Scientist: How does a nanobody hold on to a site made of strand backbone, which needs hydrogen-bond partners, and greasy side chains, which need cover from water? The target is a bacterial alpha-mannosidase, possibly just one domain of it.

The target sequence is: MFNQALVIEAVKLAEDGSGDVIVRLYESLGERSTGLITANFESRMVQSVDLLERPVEAPGVKPGVGAAELTLRPFQLVTLRFSR

The starting nanobody is: QVQLQESGGGLVMTGGSLRLSCAVSGRTLSIYAAAWFRQAPGKEREFVSGMNLRVGTTYSADSVKDRFTISRDKTKNTVYLQMNSLKPEDTAVYYCAATTPNGLTIINIITDYNYWGQGTQVTVSS

In silico complex, binder last:
Amino acid sequence: MFNQALVIEAVKLAEDGSGDVIVRLYESLGERSTGLITANFESRMVQSVDLLERPVEAPGVKPGVGAAELTLRPFQLVTLRFSR
Amino acid sequence: QVQLQESGGGLVMTGGSLRLSCAVSGRTLSIYAAAWFRQAPGKEREFVSGMNLRVGTTYSADSVKDRFTISRDKTKNTVYLQMNSLKPEDTAVYYCAATTPNGLTIINIITDYNYWGQGTQVTVSS
Repeated sequence: MFNQALVIEAVKLAEDGSGDVIVRLYESLGERSTGLITANFESRMVQSVDLLERPVEAPGVKPGVGAAELTLRPFQLVTLRFSR
Repeated sequence: QVQLQESGGGLVMTGGSLRLSCAVSGRTLSIYAAAWFRQAPGKEREFVSGMNLRVGTTYSADSVKDRFTISRDKTKNTVYLQMNSLKPEDTAVYYCAATTPNGLTIINIITDYNYWGQGTQVTVSS
């Protein structure tokens, strides 16, 4: 039996009408968890954002082209923006 | 429907190399990501290496990232795992997995994969 270490909580379109995708996810096991999140659509950049959906540095998020590498602390919540 | 068939396993000495192959057939255009997992006796199946097949991004477990490389040949619909500098602790059944995700995939999460091969045994001896 497998419990998900990283859980996608919400997916929405960016408020600015750009077509970018906003993803909220968190670490769910209470431990340091790693992973790579990616999408079945092309994106130029995947990076962490604040509540206004603006780019910000977040602990444990390595932004990148088409994917972001994650090293999250127990129960850490992050918001990502997939730029189209 | 998608079908996966692994090959290339076998017995190899410590320090040796093997290349595993995963032939993908059926609705191959619907496959978005592929990965290798492995299961040693008495242990849970664990992530080894994975790839977003559309953009080519790869991700590997820390224990293998300097030794194992995932790749693919689009013309043959085949995904590979090149395993170098093999150790006895790499002994396991290796499984190829693939997914047709509904938008997002976390490459190393086993529950994100809905197609699986039958596995190929790799045995690394001293």

Colleague: At the start, the nanobody's CDR3 loop pairs its backbone with the target from L36 to N40, while CDR1 and CDR2 add side-chain contacts. Every structure and outcome here is a computed prediction, untested by experiment. Numbering runs sequentially along each chain, not by an antibody scheme. Each design is built on the best so far, the reference, and compared with it.

Scientist: What do A34V, T57F and I110E do together?

Colleague: Computed binding stays about level, so the start remains the reference. Binder position 34 has no steady contact either way. In CDR2, F57 trades the target's L36 for V65, G66 and A67, while E110 in CDR3 gives up the target's F2. Gains and losses may cancel.

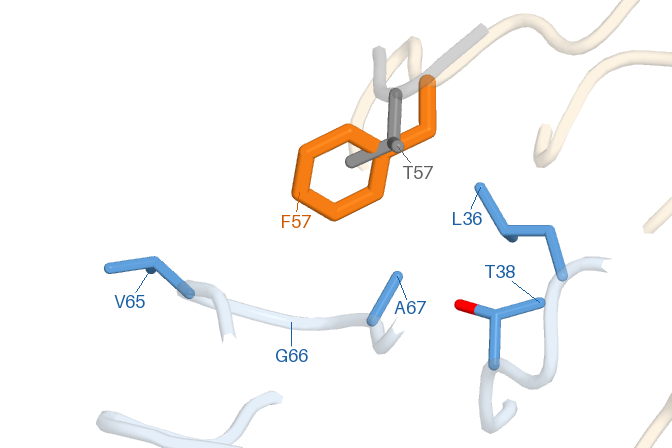
T57F is shown with the old side chain gray, the new one orange, and target residues including L36, V65, G66 and A67 blue. The close-ups each come from a single predicted structure, whose polar contacts are dashed; the discussion ignores those that don't recur across predictions.

Scientist: And L104F, in CDR3?

Colleague: It is predicted to bind more weakly and is dropped. L104 sits against the target's hydrophobic I8, V11, V23, A39 and F82. Phenylalanine keeps these and adds F41, but the binder's R54 loses its hydrogen bond to the target's N40 backbone. Fitting the ring into this loop may disturb neighboring contacts.

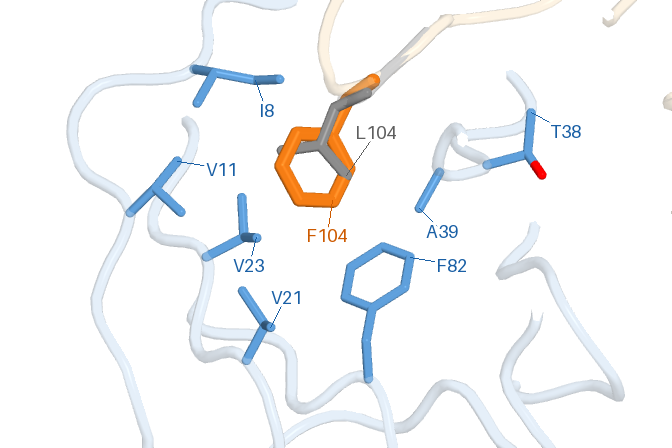
L104F is shown among target residues including I8, V11, V23 and F82.

Scientist: What about Y59Q, in CDR2?

Colleague: Computed binding goes down sharply. Tyrosine hydrogen-bonds to the target's T34 and G35 backbone and lies against G35, L36 and E69. Glutamine keeps the T34 bond but loses E69 and shifts its backbone bond from G35 to L36, which the binder's N108 stops bonding to. A flexible amide seems a poor replacement for the ring.

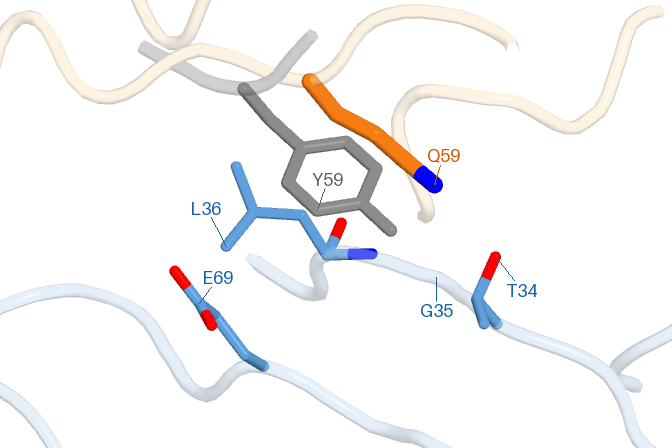
Y59Q is shown with target T34, G35, L36 and E69.

Scientist: Suppose Y59W comes with G103N and N108V?

Colleague: That design is less likely to bind, by the model, and it sits differently. W59 rests on the target's L36, T38 and A67 without tyrosine's hydrogen bonds. N103 loses the backbone pairing with target N40, and V108 pairs with target T38 in place of asparagine's bonds to T34 and L36. No single substitution can be blamed.

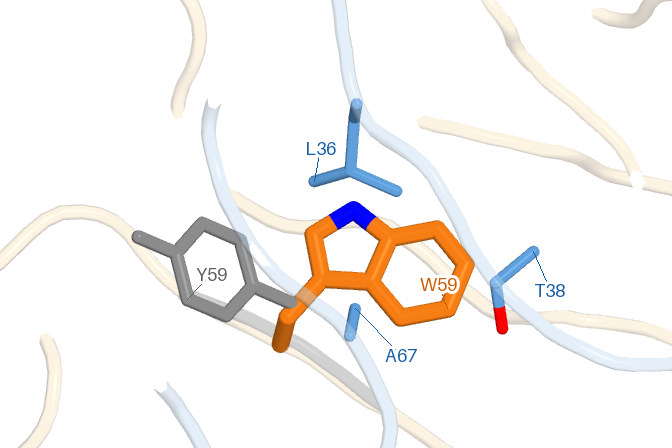
Y59W is shown near target L36, T38 and A67, with the old binder laid onto the new pose.

Scientist: How does T105S fare?

Colleague: It is computed to be unfavorable. Both residues pair backbone to backbone with the target's T38, so the contacts don't explain it. Threonine's branched side chain generally favors an extended strand, which could matter here.

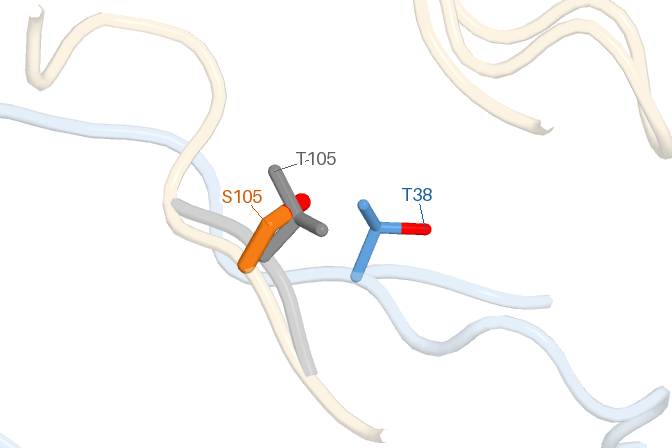
T105S is shown beside target T38.

Scientist: And Y32T, in CDR1?

Colleague: Predicted binding hardly moves, and the reference stands. Tyrosine touches the target's A39 and N40; threonine leaves A39 but adds a hydrogen bond to N40. The ring appears dispensable.

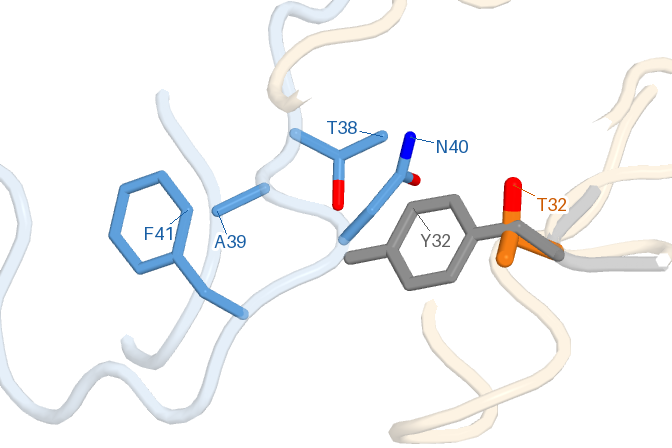
Y32T is shown near target A39 and N40.

Scientist: What happens with Y32R, Y59I and I107T?

Colleague: The design is far less likely to bind, by the model, and has no reliable placement. It removes Y59's hydrogen-bonding ring and makes position 107 polar where isoleucine covers the target's L36 and T38. Either could hurt, as could the new charge at 32.

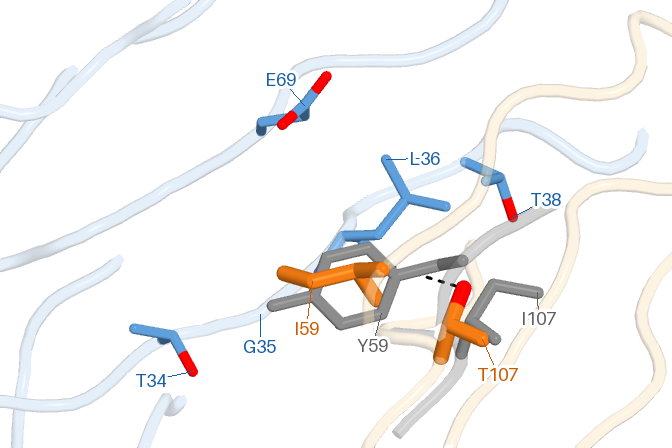
Y59I and I107T are shown with target T34, G35, L36, T38 and E69.

Scientist: What does Y59N do alone?

Colleague: Computed binding falls steeply, and the predicted arrangement is too uncertain to read contacts from. Asparagine probably lacks both the reach and the flat surface that tyrosine offers the target's T34, G35 and L36.

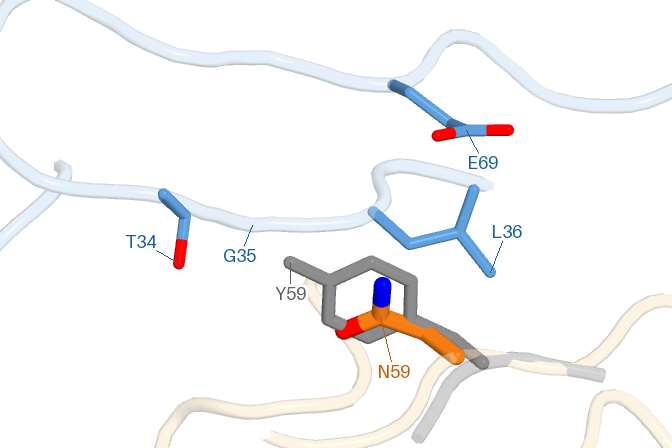
Y59N is shown with target T34, G35, L36 and E69.

Scientist: And I106P, in CDR3?

Colleague: It is computed to be strongly unfavorable, with no dependable pose. Isoleucine nestles against the target's L6, I8 and I37. Proline likely sacrifices that fit and bends the stretch that pairs with the target's strand.

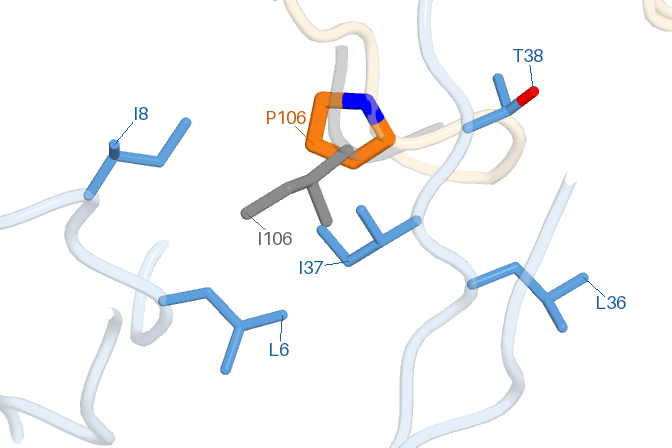
I106P is shown near target L6, I8 and I37.

Scientist: How about Y32T, I106Y and T111S?

Colleague: This design is predicted to bind much more weakly. T32 still touches the target's N40, but Y106 loses I8, and S111 leaves F2 and only grazes Q4. The binder's R54 and Y59 lose their hydrogen bonds too. Since Y32T alone is neutral, suspicion falls on the others, perhaps on tyrosine's bulk.

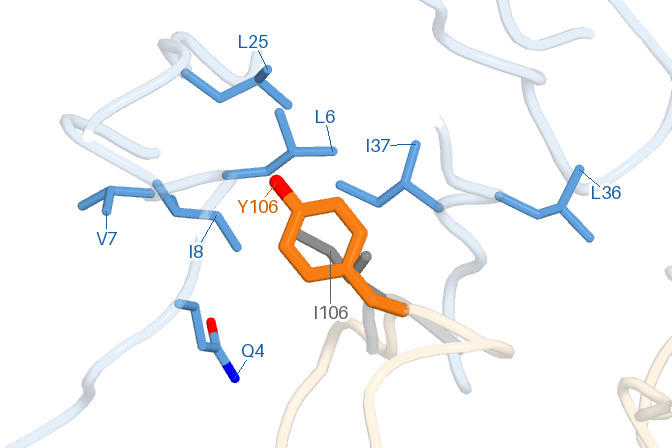
I106Y is shown among target residues including L6, I8 and I37.

Scientist: What about N102R, G103L and L104F, side by side in CDR3?

Colleague: Computed binding goes up, and this becomes the reference. Where N102 only brushes the target's N40, R102 bonds to it through its backbone, and L103 keeps glycine's pairing with it. F104 retains leucine's partners and adds the target's V21, I37 and F41. The binder's T105 also gains a bond to N40. Since L104F alone is unfavorable, its new neighbors may help seat the ring, though their shares can't be separated.

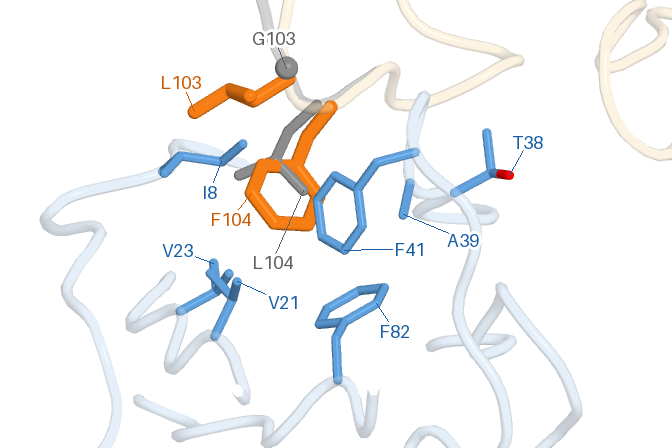
L104F and G103L are shown with target residues including V21, V23, F41 and F82.

Scientist: And I110E on that background?

Colleague: It is predicted to bind more tightly and is carried forward into a new reference. Isoleucine leans on the target's F2, whereas glutamate just skims F2 and N3. Elsewhere, the binder's L103 gains contact with target F41. Glutamate may suit a water-exposed spot, but the contacts give no clear cause, and the earlier combination containing it shows no gain.

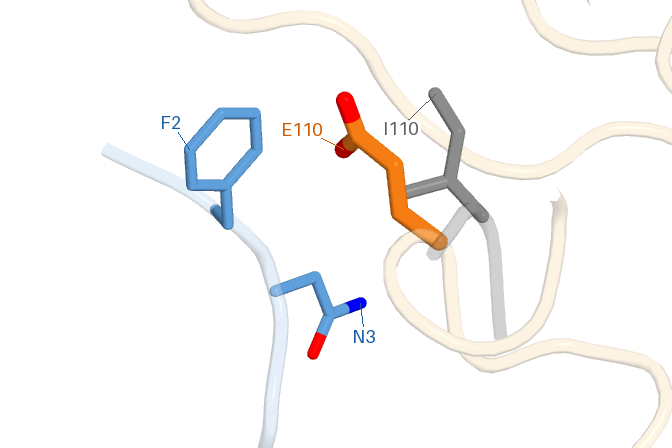
I110E is shown beside target F2 and N3.

Scientist: What does T111G do, further along CDR3?

Colleague: The design is about as likely to bind, by the model, so T111 stays. Threonine rests on the target's F2 and Q4, while glycine hardly reaches N3 and Q4. That packing seems to be worth little.

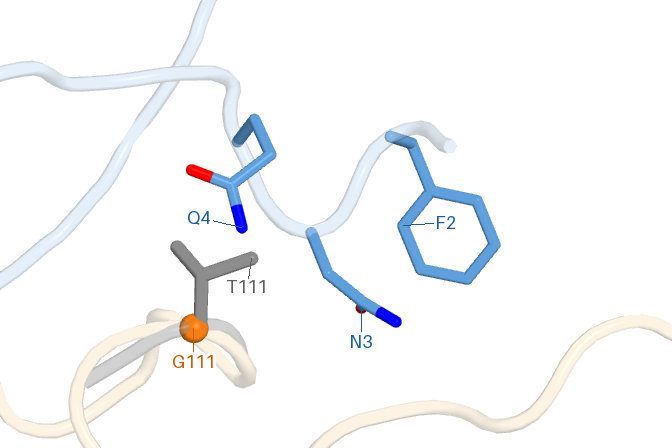
T111G is shown with target F2, N3 and Q4.

Scientist: And Y32R, R54K and F104Q together?

Colleague: Computed binding goes down a long way. R32 still touches the target's N40, but K54 loses arginine's bond to that residue's backbone. Q104 contacts only the target's I8, I37 and F82, leaving V11, V21, V23, A39 and F41. A polar amide in this greasy pocket is a plausible cause, though it isn't isolated.

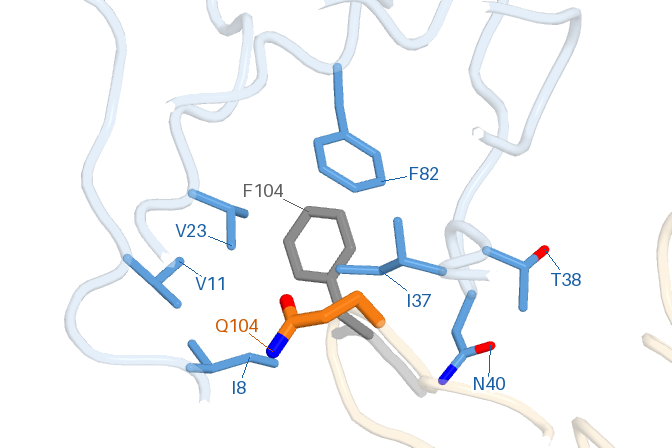
F104Q is shown among target residues including I8, V11, V23, I37 and F82.

Scientist: How do N52S, T105M and I107Y fare?

Colleague: They are computed to be very unfavorable together. In CDR2, N52 hydrogen-bonds to the target's T38, N40 and A39 backbone; the shorter serine makes no lasting contact. M105 loses the bond to target N40, and Y107 stops covering target L36. Both keep their backbone pairing, which apparently isn't enough.

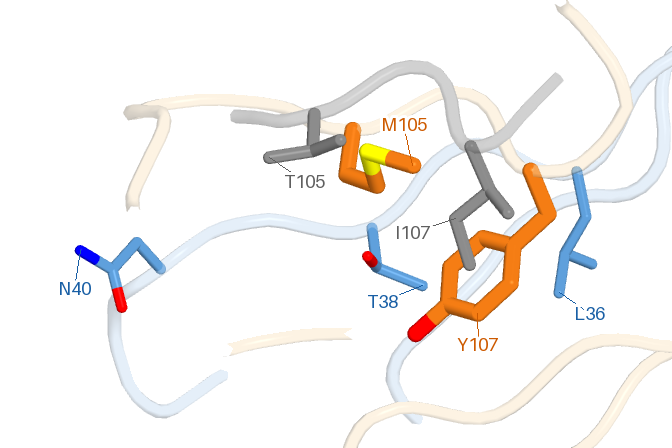
T105M and I107Y are shown with target L36, T38 and N40.

Scientist: What about I107V, N108Y and T111N?

Colleague: The prediction is much weaker binding. V107 no longer reaches the target's T38. Y108 lies against target G35 and L36 but lacks asparagine's bonds to the T34 and L36 backbone, while N111 bonds to the target's F2 backbone and leaves Q4. The losses along the strand probably matter most.

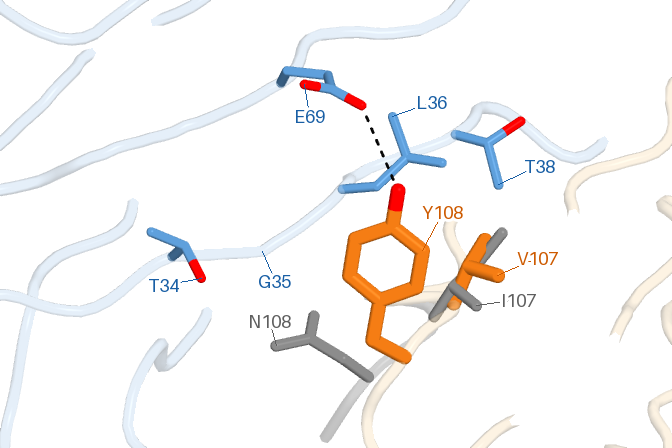
N108Y and I107V are shown with target residues including T34, G35, L36 and T38.

Scientist: And R54P, R102S and F104G?

Colleague: By the model, binding becomes far less likely, and no trustworthy pose emerges. Proline cannot supply R54's bond to the target's N40 backbone, and glycine has nothing to fill F104's pocket with. Serine could in principle keep R102's backbone bond, so its role is unclear.

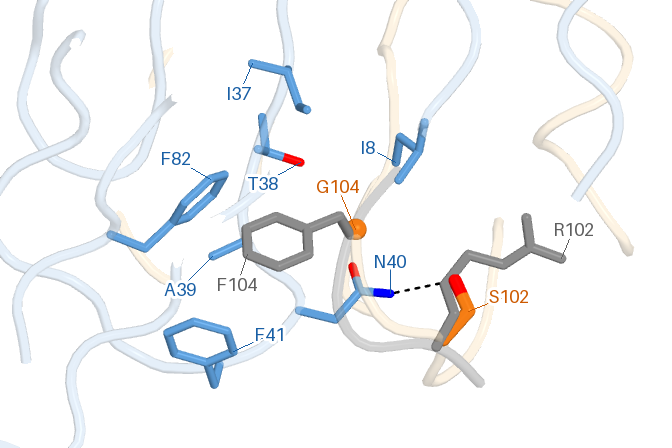
F104G and R102S are shown with target residues including I37, N40, F41 and F82.

Scientist: What does T105G do?

Colleague: Computed binding goes down. Glycine keeps the backbone pairing with the target's T38 but loses the hydrogen bond to N40. Serine is also unfavorable here, in a design without that bond to lose, so threonine may help hold the strand's shape as well.

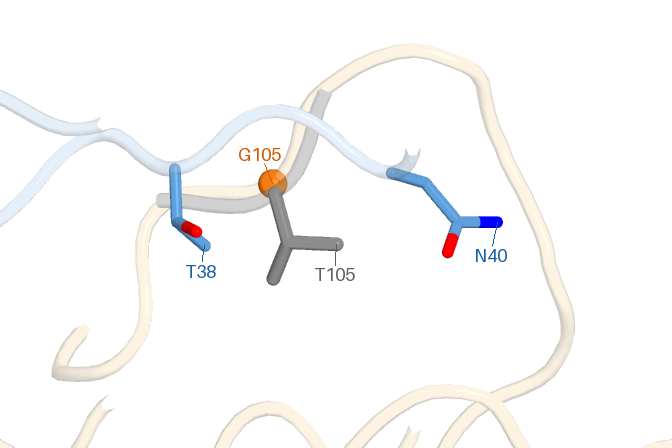
T105G is shown with target T38 and N40.

Scientist: And T111H?

Colleague: Predicted binding is essentially unchanged, and the reference stays. Histidine keeps contact with the target's Q4 and lets go of F2. Like glycine, it suggests a tolerant position.

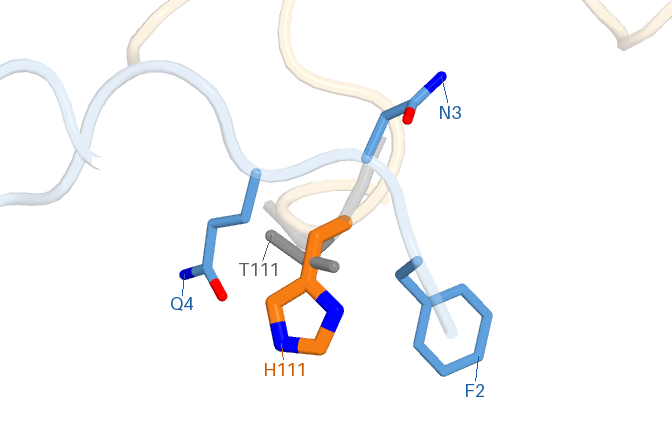
T111H is shown with target F2, N3 and Q4.

Scientist: Which design comes out best overall?

Colleague: The one carrying N102R, G103L, L104F and I110E. It is predicted to bind far more tightly than the start, with a confidently modelled interface.

Its sequence is: QVQLQESGGGLVMTGGSLRLSCAVSGRTLSIYAAAWFRQAPGKEREFVSGMNLRVGTTYSADSVKDRFTISRDKTKNTVYLQMNSLKPEDTAVYYCAATTPRLFTIINIETDYNYWGQGTQVTVSS

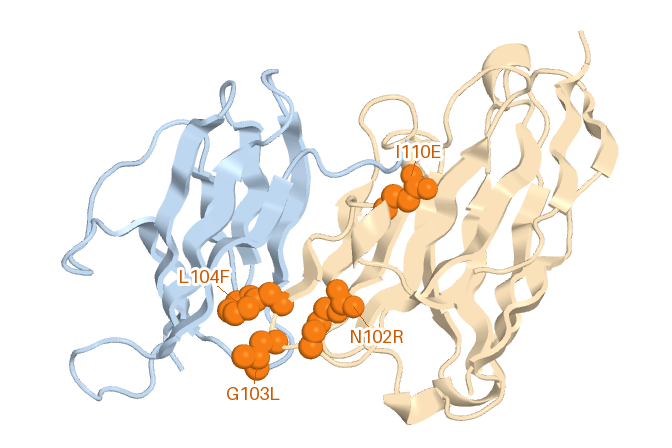
The whole final complex is shown with the target pale blue, the binder pale orange, and side chains that differ from the start as orange spheres.

Scientist: So what does this target want from a binder?

Colleague: The predictions favor a CDR3 that pairs its backbone with the target's L36, T38 and N40 and fills the hydrophobic surface alongside. In the binder, that means a large nonpolar residue at 104, with phenylalanine favored in the company of R102 and L103, then threonine at 105 and isoleucine at 106. CDR2 needs tyrosine at 59, offering both a ring and a hydroxyl to the target around G35.

The binder's N52, R54 and N108 supply hydrogen bonds and I107 covers the strand; these look worth keeping, though they change only in combinations. Positions 32 and 111 tolerate some variation, and glutamate is favored at 110 in this loop. The predictions argue against amides at 59, serine or glycine at 105, proline at 106 and, less directly, a polar or empty 104. Extra packing is unlikely to pay if it costs the hydrogen bonds to the target's backbone.